The binder covers a patch of the target built from two helices and the loop leading into the first. The patch is largely nonpolar, with polar and charged side chains around and between its greasy residues. The target is a DUF4279 domain-containing protein from Xanthomonadales, possibly one domain of a longer protein. The binder is a nanobody. All structures and binding outcomes described here are computed; none is measured.

Target sequence: MTAVMKRKVVSLTFRGFEIDPCQVEALLGVSASSVGRRGSPVKPGVETVLLRSFAKFAIELDAGCRLDEVVPSLLNRLGGVEKISQVRDAVSPEFFELDITWPVKWSDEQEGGFFPTHVIADLFHLKCALSFGFV

Starting binder sequence: QVQLVESGGGLVQPRGSLRLSCAASGFTFSIKIMSWYRQAPGKEREMVSTILIRAPISNYSDSVKGRFTISRDNAKNTVYLHMNSLKPEDTAVYYCNAHTKKGGPWGQGTQVTVSS

Backbone model:
């Protein structure tokens, strides 16, 4: 019986801004994992439209990766805290969120998570909300 | 409200240079990002370059990288596009956009013509 290990996912999302999402990608120099444009259907075939543009940048890591490693890895991939802060300020999103999806079901990995003070300081500097999902 | 005026276009020979200006007036404090776009006859408007007003971050389309440089003079509320090594395919009307509202604001545009 082969067990499929779900991966930790950390994502940073810009939501609610006027420039096109491709310009957010270009300013960061990194392709988004997903984008949505205000006025486009929420999903194919529905009449409900997005009220806000968004650009989501996600990193999947293997199970066993620590929370204190995953967040800095995403921030580094996006060019570091200072670059992200400068792009966020200019883009001026209504919502700026870091989301963490942590798979805990069927896991023998009894690894708790913590945010070192420097990670907390980085998130504060970024003025981002923090969201958790344990799945 | 923000108003934008482009200038500096003209006729130039291949491999020549031009400097375009985008002067902003009105509520210019609200401007955080400025972009240059261009539109050639029969083609859609395309992004050329974008600059952040308060940070040293800019980007260029692949077609102009290494040839064009975007810069700003915040004291004059002006953004420049320094175009070098011009090619006939750079012929277009060039527009700036301040991104302070959906779809704009745009300037009236300035014509750049590179002779073939």

Numbering runs sequentially along each chain and follows no antibody scheme. On the target, the loop contributes Glu18, Ile19 and Asp20, the first helix Cys22, Gln23, Ala26 and Leu27, and the second helix Lys83, Gln86, Val87, Asp89, Ala90 and Val91. The starting design is the first current lead. Substitutions are carried forward only when the resulting variant replaces the lead.

### Trial 1: L52F, A55P, P56I

L52F, A55P and P56I, and predicted binding to the target: downward. The current lead stays. In CDR2 of the lead, Leu52 packs against target Leu27 and Ala90, Ala55 rests on Gln86, and Pro56 makes only slight contact with Gln86. The variant's modelled pose is too uncertain to show what replaces these contacts. Phenylalanine is bulkier than leucine and may fit less well, but the three substitutions cannot be separated.

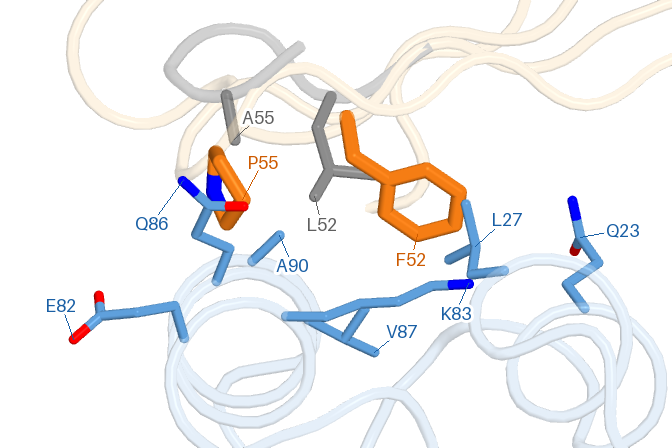
L52F and A55P near target Leu27, Gln86 and Ala90, laid onto the earlier design's pose, with the old side chains gray, the new ones orange and the target's residues blue. Here and below, any dashes link polar atoms that lie close in one sampled model; a bond that most other predictions lack is treated as absent in the text.

### Trial 2: I33M, I57S

There is reason to expect that I33M with I57S makes binding to the target much weaker. The lead is unchanged. Ile33, in CDR1, packs against target Ile19, Ala90 and Val91; Ile57, in CDR2, packs on Gln86. The new contacts cannot be read reliably. Serine is small and polar, so I57S probably gives up nonpolar contact, though I33M may share the blame.

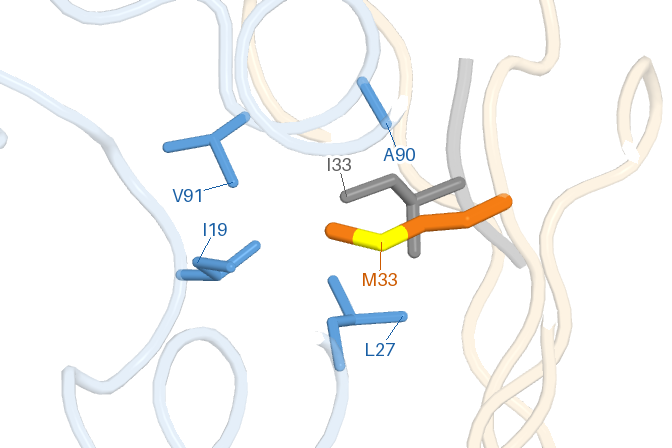
I33M beside target Ile19, Leu27, Ala90 and Val91.

### Trial 3: A55D, N59D, K102R

Let's talk about A55D, N59D and K102R. Together they are predicted to hurt binding to the target badly, and the lead holds. The Asn59 side chain hydrogen-bonds to the backbone of target Ala26 and packs on that residue. Lys102, in CDR3, lies near target Arg38, a pairing of like charges that arginine would preserve. The model gives no dependable new contacts. The aspartates bring negative charge to two neutral positions, a likely but unisolated cost.

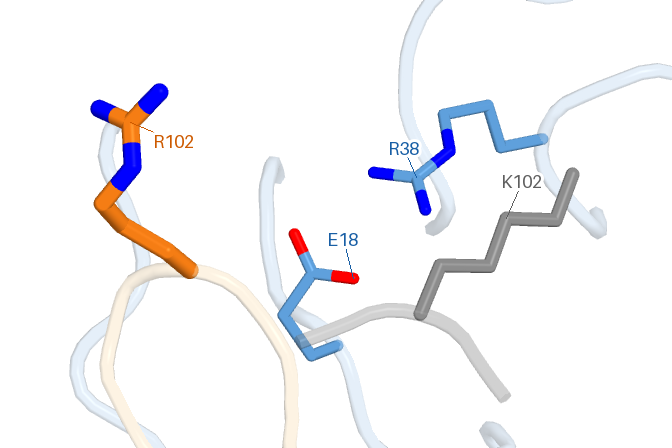
K102R near target Glu18 and Arg38, laid onto the earlier design's pose.

### Trial 4: L52M, N59M, K102Y

Variant L52M, N59M, K102Y is annotated, by prediction, as affinity-lowering. The lead remains in place. Leu52 again gives up its place against target Leu27 and Ala90, and Asn59 its place at Ala26. Methionine has no amide with which to replace asparagine's hydrogen bond, which may contribute to the loss. K102Y removes the like charge near Arg38, but any benefit is not enough to rescue the set. The variant's own contacts remain unresolved.

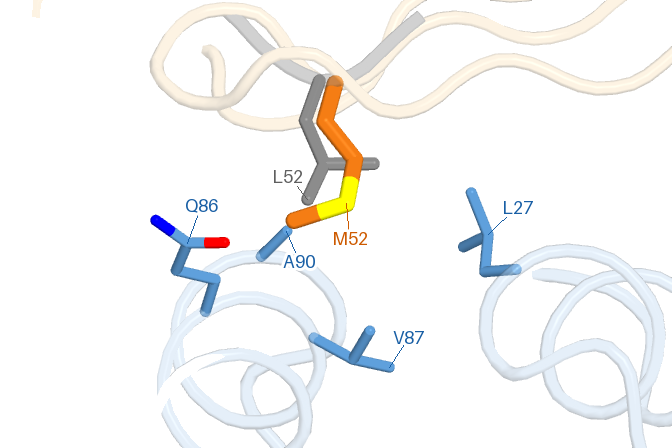
L52M beside target Leu27, Gln86, Val87 and Ala90.

### Trial 5: R54S, H99Y

R54S and H99Y, and predicted binding to the target: no clear change. The lead is kept. Position 54 has no steady target contact before or after. At position 99, in CDR3, histidine packs on target Ile19, whereas tyrosine packs on Glu18, Ile19 and Val91 and hydrogen-bonds to the backbone of Val91. Elsewhere, Lys32 loses a hydrogen bond to Ser92, Thr50 loses one to Gln23, and Ile33 leaves Ile19. These losses may offset what the larger aromatic side chain gains.

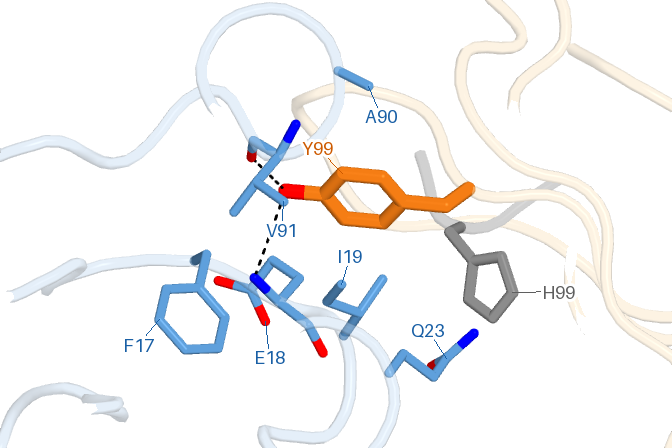
H99Y beside target Glu18, Ile19 and Val91.

### Trial 6: I33V, P56R, N59D

There is reason to expect that I33V, P56R and N59D together make binding to the target much weaker. The lead does not change. Ile33 packs on target Ile19, Ala90 and Val91, Pro56 lies at the edge of Gln86, and Asn59 holds the backbone of Ala26. No trustworthy picture of the replacements emerges. Valine is smaller than isoleucine and may fill the site less completely, but N59D and P56R are equally open to suspicion.

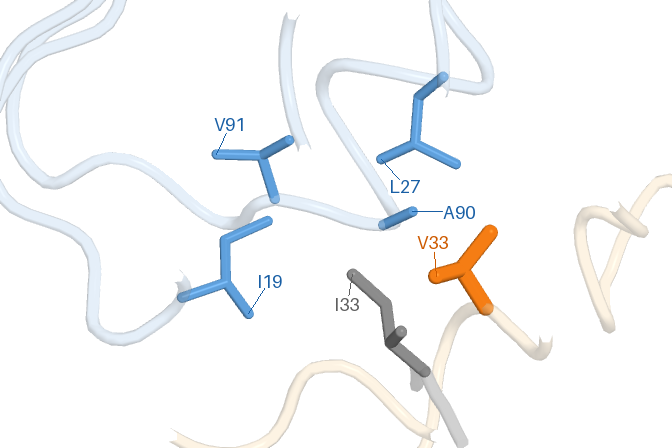
I33V beside target Ile19, Leu27, Ala90 and Val91.

### Trial 7: T50E, L52F

Let's talk about T50E and L52F. The pair is predicted to hurt binding to the target severely, so the lead stands. Thr50, in CDR2, hydrogen-bonds to target Gln23, while Leu52 packs on Leu27 and Ala90. The variant's contacts are not modelled with confidence. Glutamate places a full charge close to a mostly nonpolar part of the helix, which is a plausible penalty, although L52F may add its own.

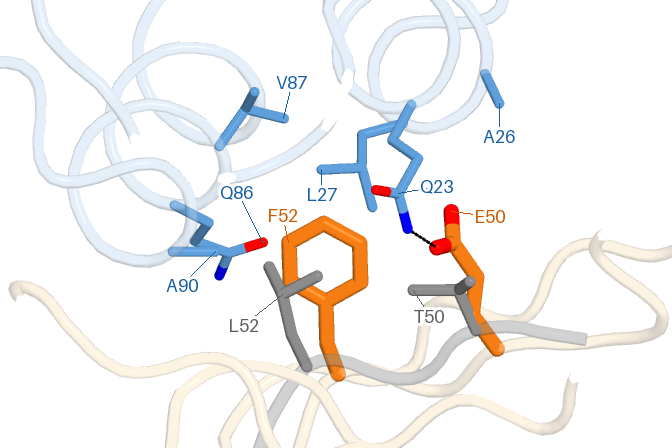
T50E and L52F near target Gln23, Leu27 and Ala90.

### Trial 8: I33S, K102R

Variant I33S, K102R is annotated, by prediction, as strongly affinity-lowering. The lead is retained. Ile33 supplies nonpolar packing against target Ile19, Ala90 and Val91, and serine has too little nonpolar surface to do the same, a likely reason for the drop. K102R keeps a positive charge near Arg38. What the two new side chains touch is uncertain, and their effects are not separated.

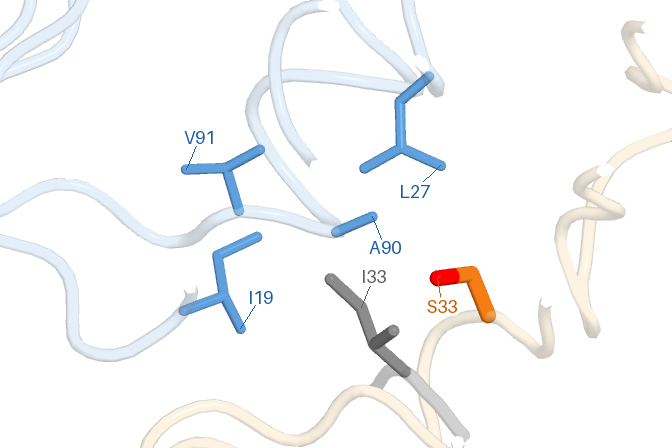
I33S beside target Ile19, Leu27, Ala90 and Val91.

### Trial 9: T50K, L52F, P56A

T50K, L52F and P56A, and predicted binding to the target: sharply downward. The lead carries on unchanged. The lead's Thr50 bonds to target Gln23, Leu52 packs on Leu27 and Ala90, and Pro56 grazes Gln86. The new arrangement is not resolved. Lysine, like the glutamate tried earlier, brings a charge to position 50, so charge of either sign may be unwelcome there. L52F accompanies both, which leaves the point unproven.

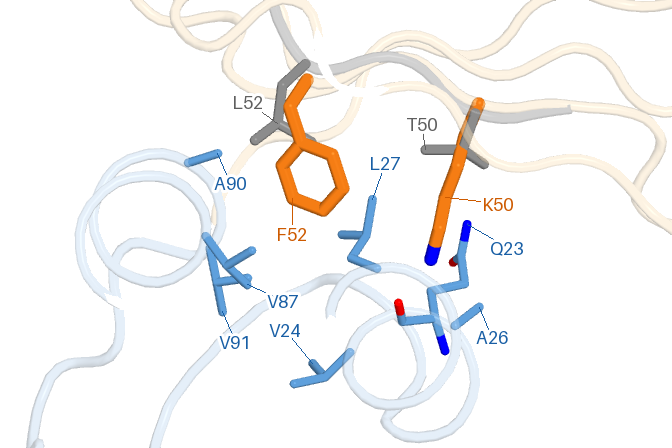
T50K and L52F near target Gln23, Leu27 and Ala90, laid onto the earlier design's pose.

### Trial 10: S30P, I53A, H99Y

There is reason to expect that S30P, I53A and H99Y together make binding to the target much weaker. The lead survives. Ser30 and Ile53 have no steady target contact, and His99 packs on target Ile19. The contacts do not explain the result, and the variant's pose is unreliable. Since H99Y alongside R54S is predicted to be neutral, suspicion falls on S30P, I53A or both.

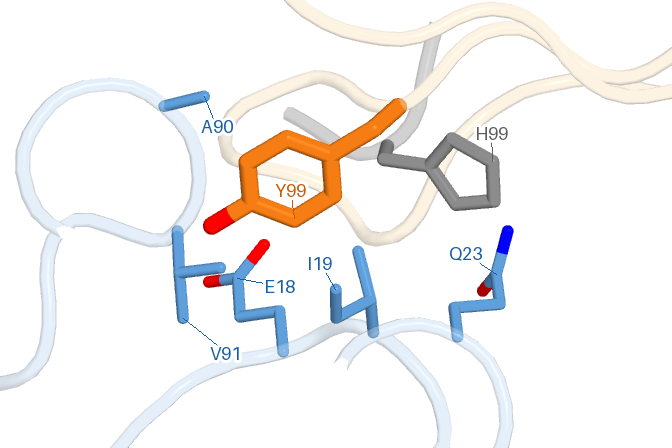
H99Y beside target Glu18, Ile19, Gln23, Ala90 and Val91.

### Trial 11: H99Y, G104Y

Let's talk about H99Y and G104Y. The pair is predicted to help binding to the target greatly, and this variant becomes the current lead. Tyr99 packs on target Glu18, Ile19 and Val91 and bonds to the backbone of Val91. Gly104 touches nothing steadily, but Tyr104 packs on Ile19 and hydrogen-bonds to Gln23. Tyr37 also gains a hydrogen bond to Asp20. Ile33 leaves Ile19, Thr50 loses its bond to Gln23, and Lys102 is no longer close to Arg38. Tyrosine's ring and hydroxyl plausibly suit this mixed surface; G104Y is not tested alone.

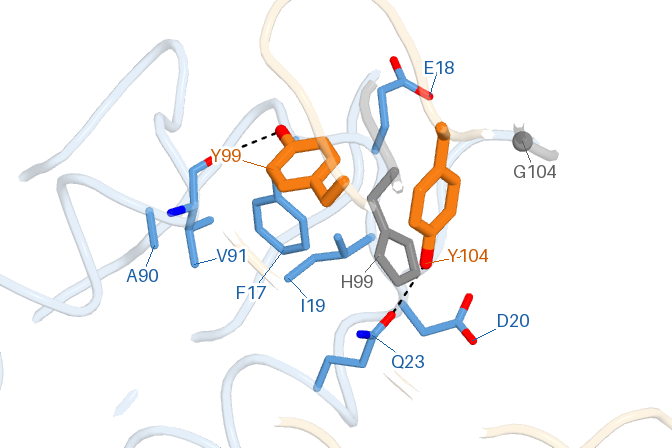
H99Y and G104Y near target Glu18, Ile19, Gln23 and Val91.

### Trial 12: I33F, T50I

Variant I33F, T50I is annotated, by prediction, as affinity-lowering. The lead is not replaced. In the lead, Ile33 packs on target Leu27 and Ala90, and Thr50 on Leu27. Phe33 instead meets Ile19, Gln23 and Leu27, while Ile50 meets Gln23, Ala26 and Leu27. Met47 gains Ala26 and Tyr104 gains packing on Gln23. In return, Tyr37 loses its bond to Asp20, Ile57 leaves Leu27, and Asn59 no longer packs on Ala26. The added bulk may disturb neighbouring contacts.

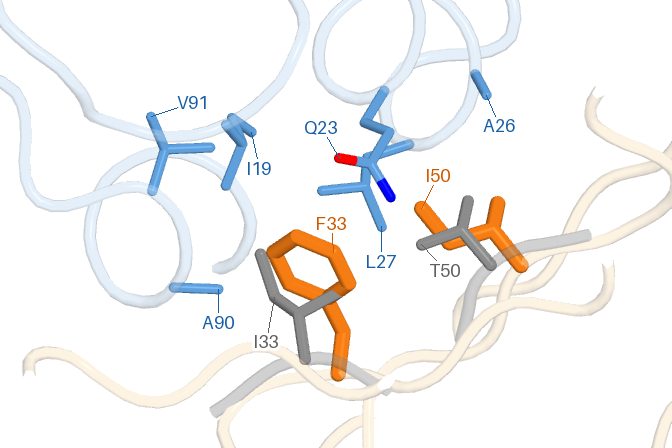
I33F and T50I near target Ile19, Gln23, Ala26, Leu27 and Ala90.

### Trial 13: I57M, Y99S, Y104W

I57M, Y99S and Y104W, and predicted binding to the target: steeply downward. The lead stays put. Ile57 packs on target Leu27, Lys83 and Gln86; Tyr99 and Tyr104 make the contacts described when they arrived. The replacements cannot be placed confidently. Serine lacks tyrosine's aromatic ring, so Y99S probably sacrifices packing, but the other two substitutions may also contribute.

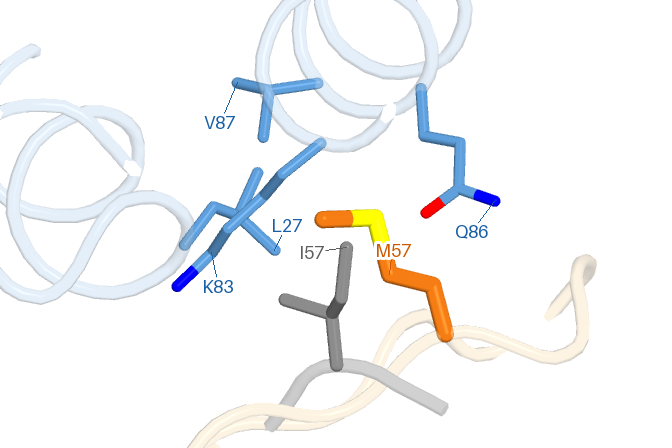
I57M beside target Leu27, Lys83, Gln86 and Val87.

### Trial 14: K32V, T100N, G103E

There is reason to expect that K32V, T100N and G103E together make binding to the target stronger. The variant is the new current lead. Lys32 packs on target Ala90 and bonds to the backbone of Asp89; Val32 keeps only the packing, while Lys101 takes up a bond to that backbone. Positions 100 and 103 have no steady contact before or after. Ile33 regains Ile19 and Thr50 gains Ala26, but Tyr99 loses both contacts with Val91. Nonpolar valine plausibly suits Ala90, though the gain cannot be assigned to it alone.

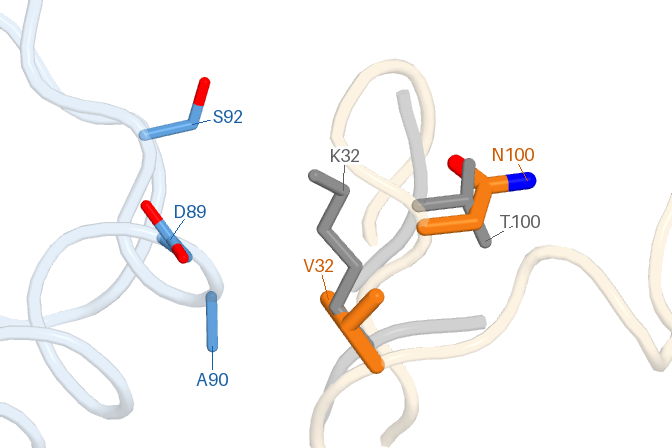
K32V and T100N near target Asp89, Ala90 and Ser92.

### Trial 15: I57W, S58F

Let's talk about I57W and S58F. Together they are predicted to help binding to the target, and the variant takes over as the current lead. Ile57 packs on target Leu27, Lys83 and Gln86. Trp57 packs on Lys83 and hydrogen-bonds to Gln86. Ser58 has no steady contact, and Phe58 adds only a slight one with Ala26. Thr50 shifts its packing from Ala26 to Gln23. Tryptophan's large ring, with its polar NH, may suit the Lys83 and Gln86 edge, but S58F is not separated from it.

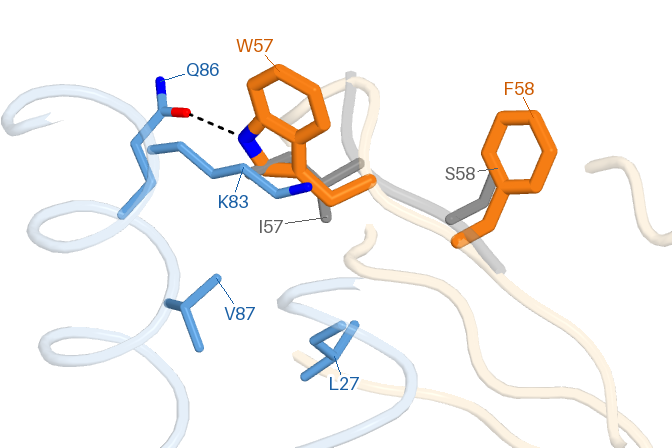
I57W and S58F near target Leu27, Lys83, Gln86 and Val87.

### Trial 16: L52Y, F58P

Variant L52Y, F58P is annotated, by prediction, as strongly affinity-lowering. The lead is kept. Both Leu52 and Tyr52 pack on target Gln86 and Ala90. Pro58 loses the slight touch on Ala26, and Trp57 exchanges its hydrogen bond to Gln86 for packing on the same residue. These modest shifts do not account for so large a drop. Proline's rigidity may disturb the loop, but L52Y remains a possible cause.

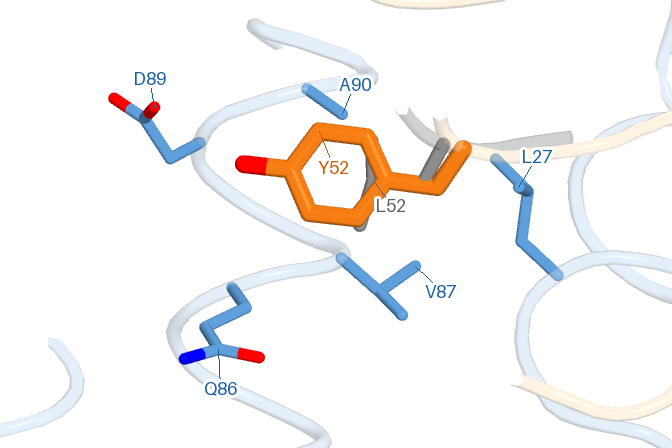
L52Y beside target Gln86, Val87, Asp89 and Ala90.

### The final design

The overall best is the variant from trial 15, with predicted binding far stronger than the starting design's. It carries K32V, I57W, S58F, H99Y, T100N, G103E and G104Y.

Final binder sequence: QVQLVESGGGLVQPRGSLRLSCAASGFTFSIVIMSWYRQAPGKEREMVSTILIRAPWFNYSDSVKGRFTISRDNAKNTVYLHMNSLKPEDTAVYYCNAYNKKEYPWGQGTQVTVSS

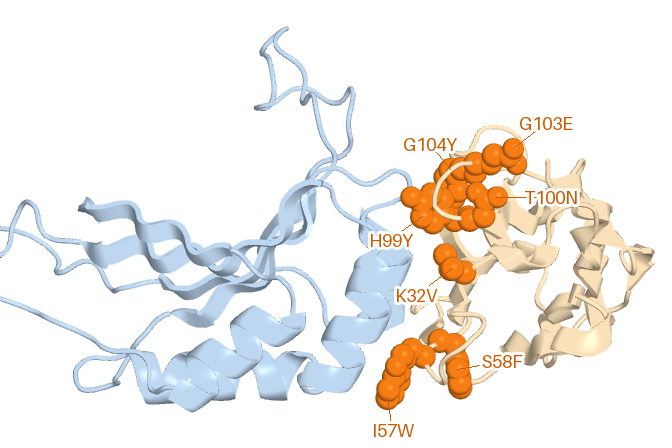
The whole final complex, with the target pale blue, the binder pale orange and the side chains that differ from the start shown as orange spheres.

### What this target wants from a binder

The predictions favor tyrosine at binder positions 99 and 104, where an aromatic ring can pack on target Ile19 and, at 104, a polar group can reach Gln23. H99Y alone is not shown to be enough. At position 33 they favor isoleucine: methionine, valine, serine and phenylalanine all appear in weaker variants, though never alone. Leucine at 52 has the same standing against phenylalanine, methionine and tyrosine.

Asparagine is favored at 59, where its side chain holds the backbone of Ala26; aspartate and methionine both occur in losing sets. Threonine is the safest choice at 50, since glutamate, lysine and isoleucine all accompany losses. A large aromatic at 57 looks useful beside Lys83 and Gln86, and a small nonpolar residue at 32 suits Ala90, each with the doubt that other substitutions came with it.

The predictions advise against charge at 50, aspartate at 59, and small polar side chains at 33, 57 or 99. They also counsel caution with new prolines at 30, 55 and 58, whose individual effects remain unknown.